# Designing a minibinder against a Leptospira magnesium transporter

The target was a magnesium transporter from Leptospira, possibly just one domain of it.

Target sequence: MEDSKNNIIQIQIAESFMKKNTKNRFLEILRKKDRANLRKFISKENYIDWINIYTAPFEERSKIFKKYNITDFTLVFILSESITFNEKILHLGNAIEEIVGREITSIISIIPGKLALYESESEFSGFILSEPWLPKN

Starting binder sequence: MTEEEAKAAFPEQFPEFLREWEVVKAGIIAHARGLGLSDGEVEEEVRPGFKLFLSRFVEAQRAAAQ

Here is the predicted structure of the unmutated complex.
């Protein structure tokens, strides 16, 4: 994927999911195109704005998949501490198999800026969302 | 398992598998627009998508035989 397209998705992730001060540091790393520092930033697990985002545990994935019309075949963009996965596009099912539960700190962006799967070694692992995921009524 | 091997192993189920794949493939393409992928970039992802779909099919067939 071209650098400009990567930046758009990465900015959307940061705008929706990151704390203000860590977001600015993340955007500076993107501007400098410093991929080693990008992976190091992701590994620190200190940037998610937990107060202002919504979460759902991984076992609720069937409902999330149905609500957002996603499947294991949906293409996802990955920010990861791992050089193997960072800035890659994978099918969601493969991303889950390779990353989830393997202690590889990653943001698996399913719908940029709206829905992601967060794998963490030391914090919450599961879905993160920019809006309530359950339908009202 | 390859496509040819799966066709041979599950000949009665394989035609429906291919029809289902076309629906899944269309969904992959439609979602990729939201990621900003070019047609060429999408085509590069369709093959691993097929491999994943095939592996799920084979798993389901083996589970049904137990």

All structures and effects below come from a structure prediction model, and real binding may differ.

## Helix 3 and the target residues facing it

The first mutant changed Ser55 to Lys in the binder's helix 3. The starting design could not be placed reliably on the target, so the serine had no contacts to judge by. The substitution was predicted to boost binding and became part of the baseline, the best design so far. Lys55 formed a salt bridge with the target's Glu97. A long, positively charged side chain can pair with a carboxylate as serine cannot, which probably helped settle the binder in place.

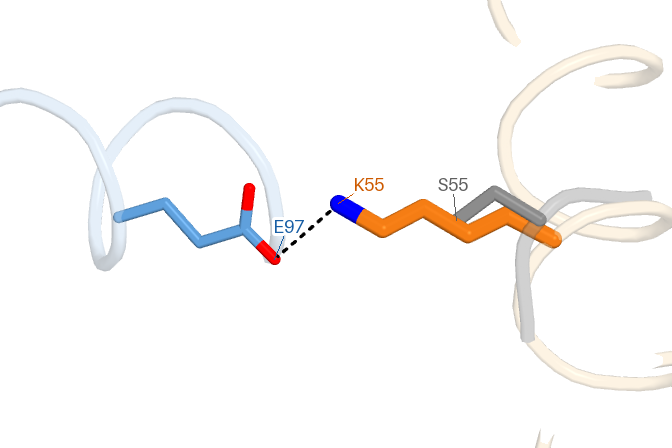
Ser55 to Lys near Glu97, with the old side chain in gray, the new one in orange and target residues in blue. Each close-up shows one of several predicted models, with close polar atoms joined by dashes; the description keeps to bonds found in a majority of the models.

Next came Glu45 to Met. The glutamate had lain against the target's Leu75 and Ile89, with a backbone hydrogen bond to its His91. This mutant ranked far better and was carried forward. Met45 kept those contacts and added the target's Leu90 and His91 to its packing. Nearby, the binder's His31 settled against Leu75, while some other helix 2 contacts disappeared. Methionine likely suited this hydrophobic patch because it avoided the cost of shielding a charge from water.

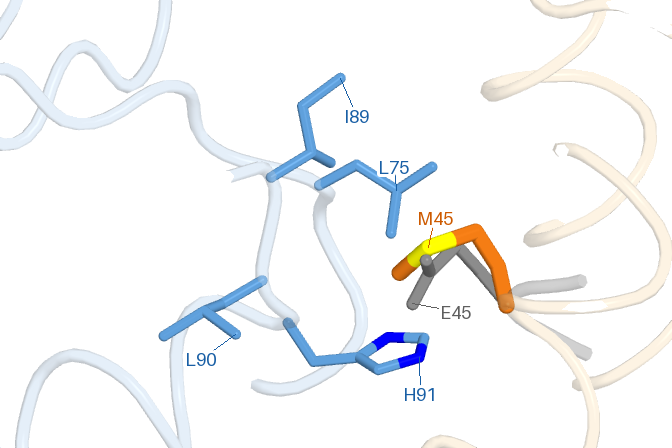
Glu45 to Met, with the target's Leu75, Ile89, Leu90 and His91.

The same position, now resting on that patch, was then changed from Met45 to His. The result ranked worse, so methionine stayed. Histidine retained the backbone bond but packed only against the target's Leu75 and Ile89, and a new salt bridge from the binder's Glu41 to the target's Lys5 did not compensate. A rigid, polar ring probably fitted less well than a flexible, nonpolar chain.

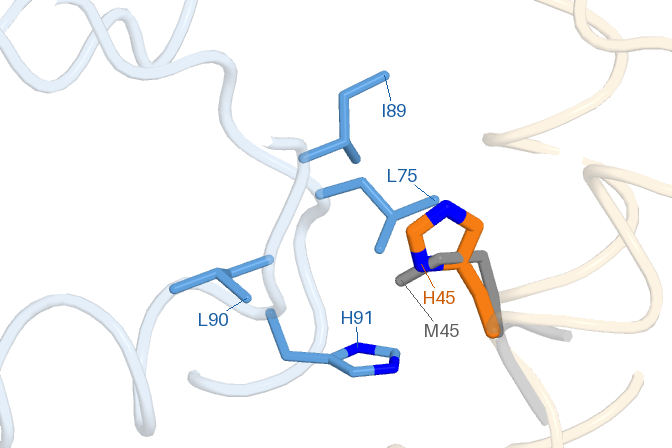
Met45 to His, with the target's Leu75, Ile89, Leu90 and His91.

One mutant combined Glu41 to Lys with Arg56 to Lys. Glu41 had hydrogen-bonded to the backbone of the target's Met1, and Arg56 had formed salt bridges with the target's Asp72 and Glu97. The pair was predicted to diminish binding. Lys41 leaned against the target's Glu2, while Lys56 held Asp72 but not Glu97. Arginine's broad charged tip may span the acids better, though either substitution could have been responsible.

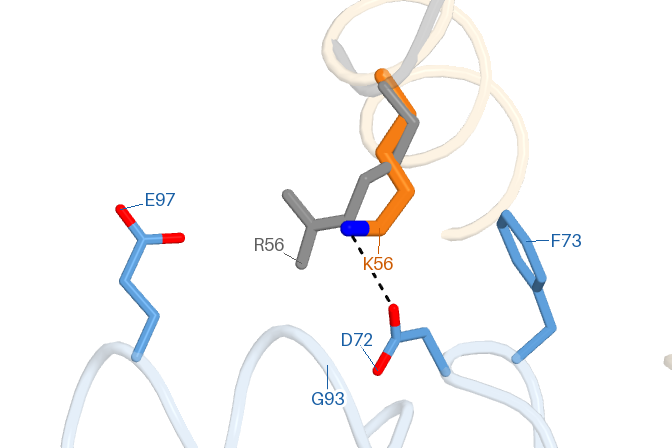
Arg56 to Lys, with the target's Asp72, Phe73 and Glu97.

Leu52 to Phe enlarged a binder side chain nestled against the target's Asp72, Phe73 and Asn94. It was predicted to be very damaging, and the model could no longer position the binder with confidence. The ring may have been too bulky or too rigid for the space leucine filled.

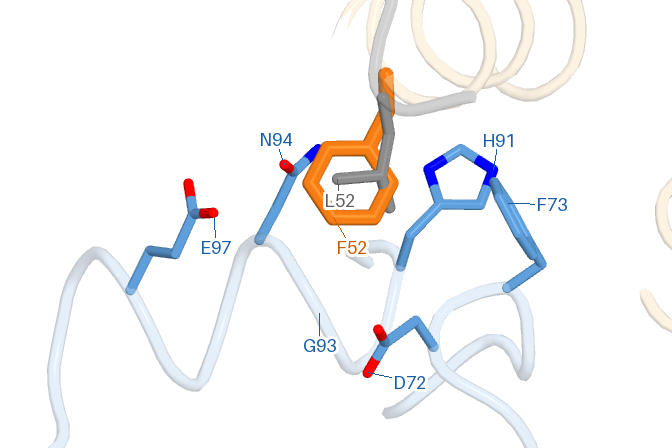
Leu52 to Phe, with the target's Asp72, Phe73, His91 and Asn94.

## Helix 2 and its neighbors around the target's Leu75

Leu35 to Val shortened a helix 2 residue that rested on the target's Leu75. This mutant ranked worse. Valine only grazed Leu75 and the target's Met1, and the binder's Leu37 lost its packing against the target's Ile89. The shorter side chain probably lacked the necessary reach.

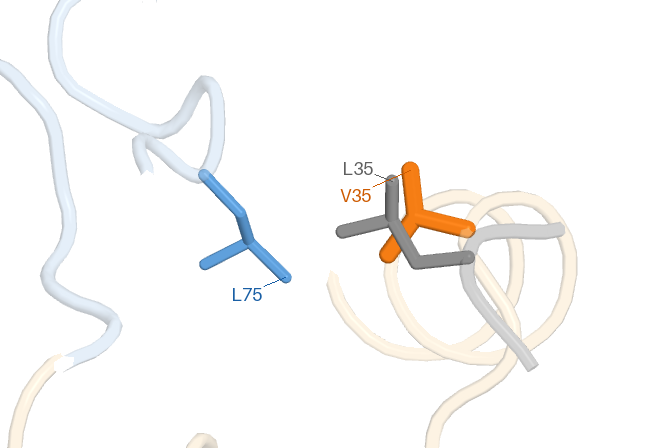
Leu35 to Val beside the target's Leu75.

His31 to Gln was paired with Gly49 to Leu. His31 had contacted the target's Thr74 and Leu75 and hydrogen-bonded to the Leu75 backbone, while Gly49 had made a backbone hydrogen bond to the target's His91. Together the substitutions were predicted to be very harmful, and no reliable complex emerged. Leucine might have crowded a close approach that glycine allowed, but the loss of histidine could also have mattered.

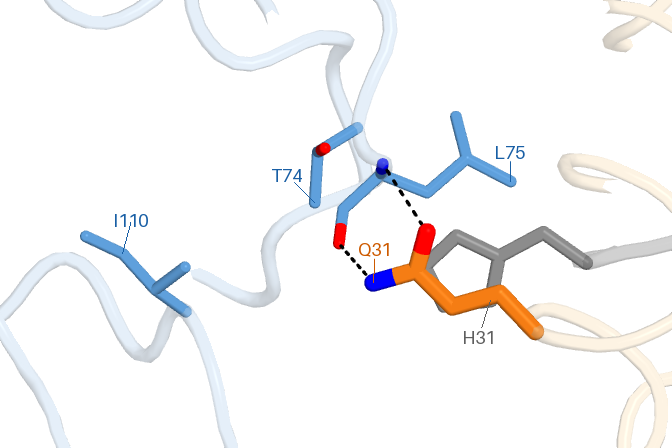
His31 to Gln, with the target's Thr74, Leu75 and Ile110.

## Contacts toward the target's Met1, Phe73 and Glu97

Another mutant carried Glu41 to Leu and Phe53 to Tyr. The glutamate had bonded to the backbone of the target's Met1, and the phenylalanine had sat against the target's Phe73. The combination ranked far worse. Leu41 found no lasting partner, whereas Tyr53 still met Phe73. The lost hydrogen bond or an awkwardly placed hydroxyl could have contributed, but their effects could not be separated.

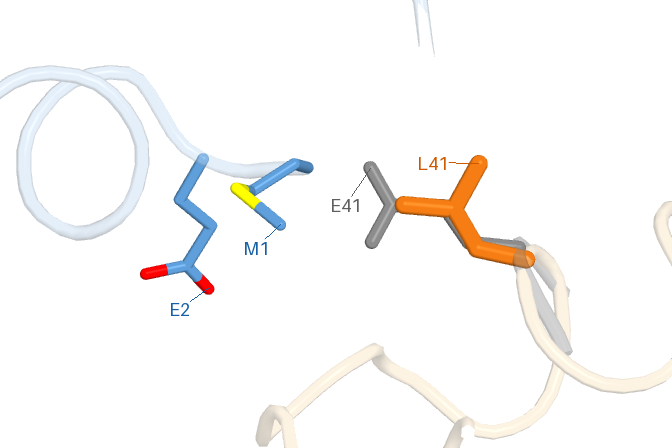
Glu41 to Leu, with the target's Met1 and Glu2.

Lys55 to Pro replaced the binder residue paired with the target's Glu97. It was predicted to diminish binding sharply. Proline made no persistent contact with the target. Besides removing the charge, it probably distorted helix 3, since proline cannot donate the backbone hydrogen bond a helix relies on.

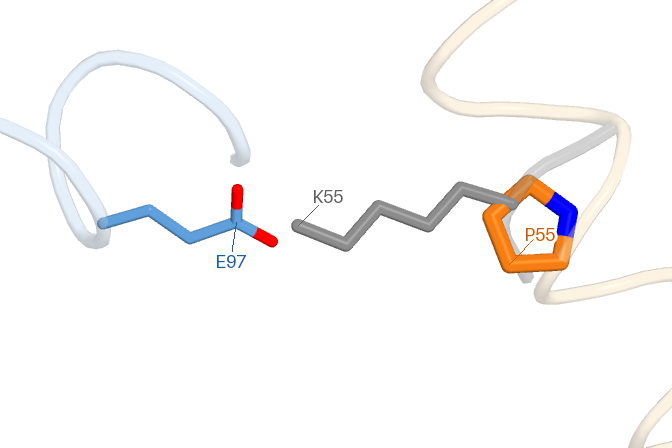
Lys55 to Pro near the target's Glu97.

## Side-chain size across helices 2 and 3

Ala32 to Leu added bulk where the binder had only brushed the target's Leu75. The mutant ranked far worse, and its placement became uncertain. With no dependable contacts to inspect, crowding against the target or within the binder was only a guess.

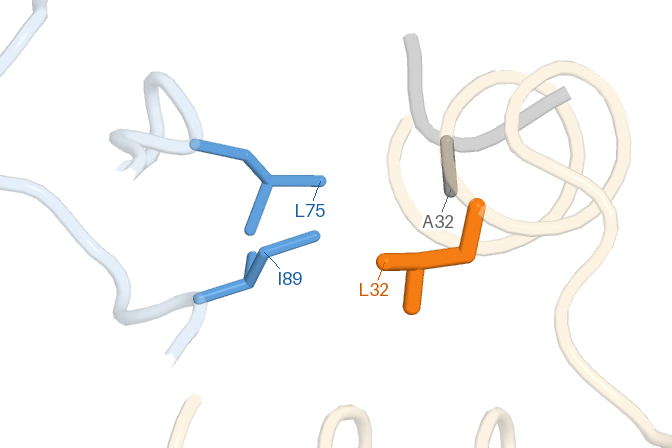
Ala32 to Leu, with the target's Leu75 and Ile89.

Pro48 to Asn and Phe53 to Ala were then introduced together. Pro48 had lightly touched the target's His91 and Asn94, and Phe53 had lain against its Phe73. The pair was predicted to be advantageous, and both substitutions entered the baseline. Asn48 just reached His91, and Ala53 still met Phe73. Elsewhere, the binder's His31 lost its Thr74 contact and its hydrogen bond to Leu75, and Met45 let go of Ile89, so the contacts did not explain the gain. Removing proline may have relaxed the helix, or alanine may have relieved crowding, but neither was tested alone.

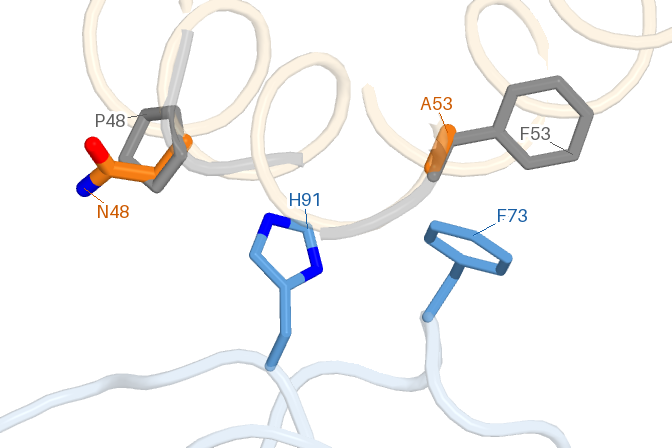
Phe53 to Ala and Pro48 to Asn, with the target's Phe73 and His91.

The following mutant joined Ile28 to Met with Ser38 to Asn. Ile28 had rested on the target's Phe73 and His91, while Ser38, in a binder loop, had no regular partner. Predicted binding diminished greatly. Met28 kept the same neighbors, and Asn38 remained unengaged. The binder's Leu35 and Met45 gained packing against the target's Ile89, while Leu52 lost the target's Asn94. These mixed shifts offered no clear explanation.

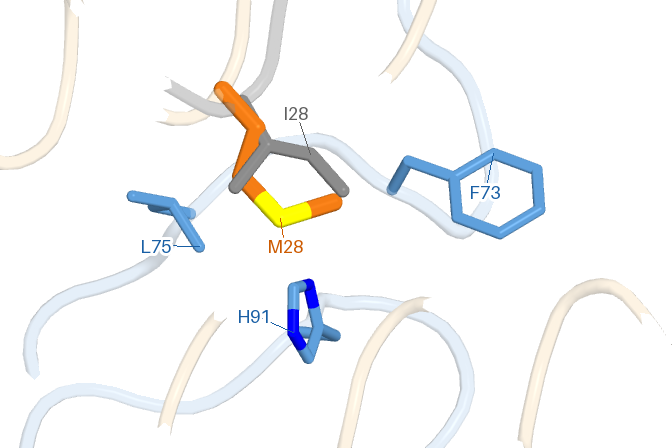
Ile28 to Met, with the target's Phe73, Leu75 and His91.

Leu35 to Tyr put a large ring where leucine had met the target's Leu75. It was predicted to be tolerated, ranking about the same, and the baseline kept leucine. Tyrosine spread across the target's Met1, Ile9, Leu75 and Ile89 and hydrogen-bonded to the Leu75 backbone. The binder's Glu41 regained its bond to Met1, but Leu52 lost contact with Asn94. Taken with the valine result, this suggested that position 35 needed enough reach, beyond which extra contact brought no net benefit.

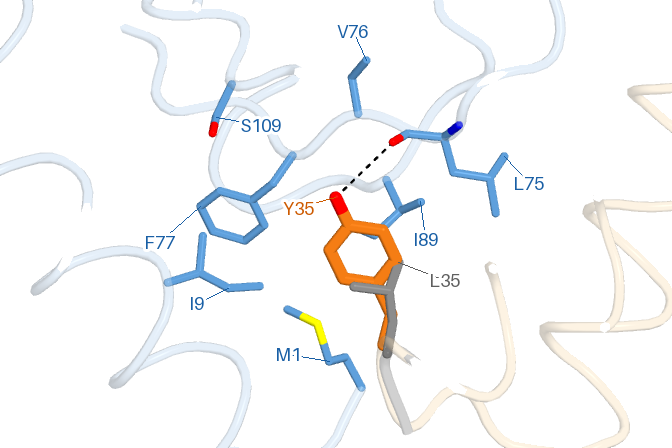
Leu35 to Tyr, with the target's Met1, Ile9, Leu75 and Ile89.

## The surface around the target's Asp72 and Phe73

Leu52 to Gln altered a binder residue that by then contacted the target's Asp72, Phe73, His91 and Asn94. The substitution was predicted to be very harmful. Glutamine kept only Phe73, and the binder's Arg56 lost its salt bridge to Glu97. Although similar in size, a polar amide apparently could not replace leucine's branched, nonpolar packing.

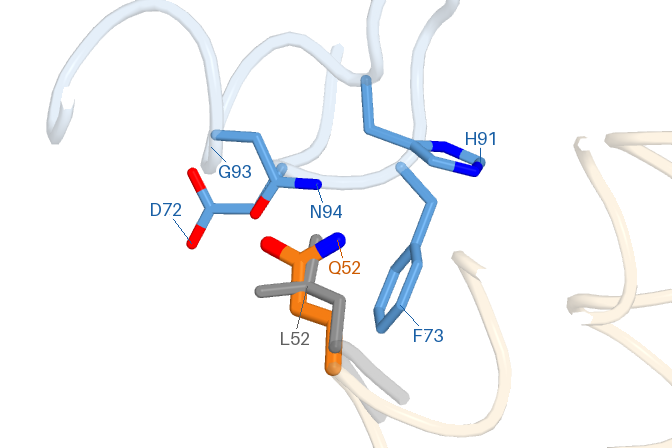
Leu52 to Gln, with the target's Asp72, Phe73, His91 and Asn94.

Leu52 to Phe returned, this time with Ala53 to Ile. Both original residues had touched the target's Phe73, with leucine also reaching Asp72, His91 and Asn94. This mutant ranked far worse. Phe52 exchanged His91 for the target's Gly93, and Ile53 stayed on Phe73. The earlier result with phenylalanine alone made the ring a likely cause, although isoleucine may have added crowding.

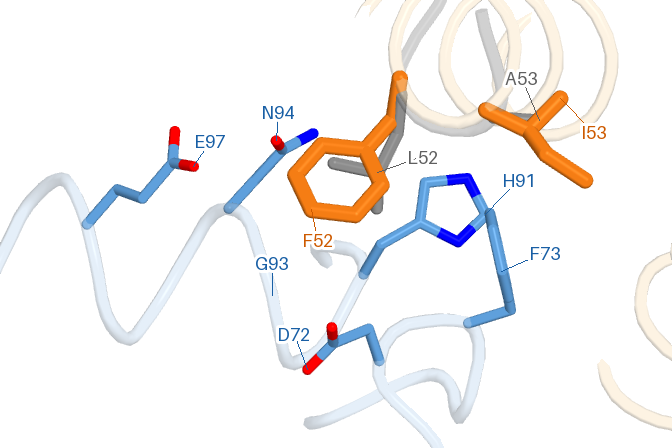
Leu52 to Phe and Ala53 to Ile, with the target's Asp72, Phe73, His91, Gly93 and Asn94.

Leu52 to Ser with Arg56 to Thr shortened both that leucine and the arginine linking the target's Asp72 and Glu97. The pair was predicted to be severely damaging, leaving no trustworthy binding arrangement. Small polar side chains could presumably supply neither the packing nor the charge pairing, though the share of each was unknown.

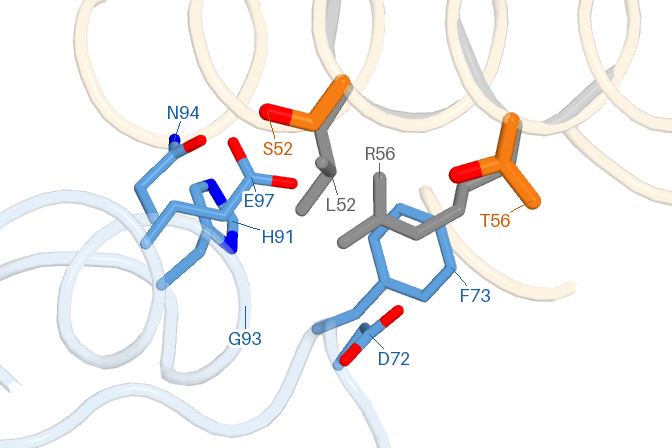
Leu52 to Ser and Arg56 to Thr, laid onto the earlier design's pose, with the target's Asp72, Phe73, Asn94 and Glu97.

## The binder loop near the target's N-terminus

Leu37 to Glu was combined with Ser38 to Val. Leu37 had skimmed the target's Met1, Glu2 and Ile89, and Ser38 had made no stable contact. The mutant ranked far worse. Glu37 only grazed Ile89 and Val38 stayed unengaged, though the binder's Met45 regained Ile89. An acid near Glu2 and hydrophobic Ile89 may have been unfavorable, or the loop may have needed its serine, which both poorly ranked mutants at position 38 lacked.

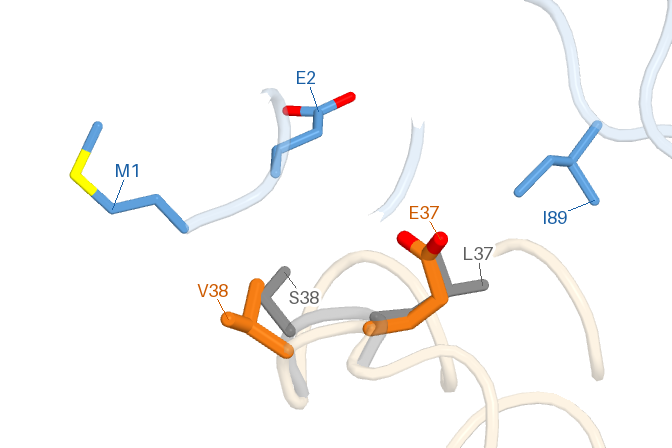
Leu37 to Glu and Ser38 to Val, with the target's Met1, Glu2 and Ile89.

## What the target wants from a binder

The best design carried Glu45 to Met, Pro48 to Asn, Phe53 to Ala and Ser55 to Lys. It ranked far better than the start and had a confidently predicted interface.

Final binder sequence: MTEEEAKAAFPEQFPEFLREWEVVKAGIIAHARGLGLSDGEVEEMVRNGFKLALKRFVEAQRAAAQ

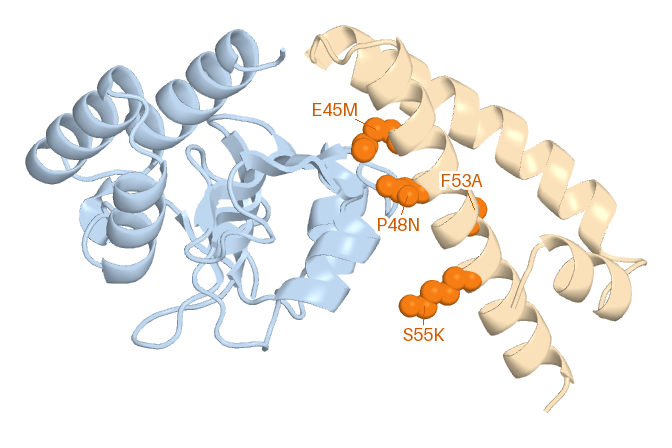
The final complex, with the target in pale blue, the binder in pale orange and side chains differing from the start as orange spheres.

The predictions favored largely nonpolar packing flanked by positive charge. The binder's Val24, Ile28, Leu52 and Ala53 covered the target's Phe73, while His31, Leu35 and Met45 covered its Leu75. Position 52 preferred leucine to both an aromatic ring and a polar amide, position 45 preferred flexible methionine to glutamate or histidine, and position 35 accepted leucine or tyrosine over the shorter valine. The backbone at Met45 and Gly49 hydrogen-bonded to the target's His91. Long basic side chains suited the acidic patch, with Lys55 meeting the target's Glu97 and Arg56 meeting both Asp72 and Glu97.

The predictions argued against proline at binder position 55 and leucine in place of Ala32. Less certainly, because the evidence came from paired substitutions, they favored keeping positions 49 and 53 small, replacing Pro48, and leaving Ile28, Leu37, Ser38 and Glu41 unchanged.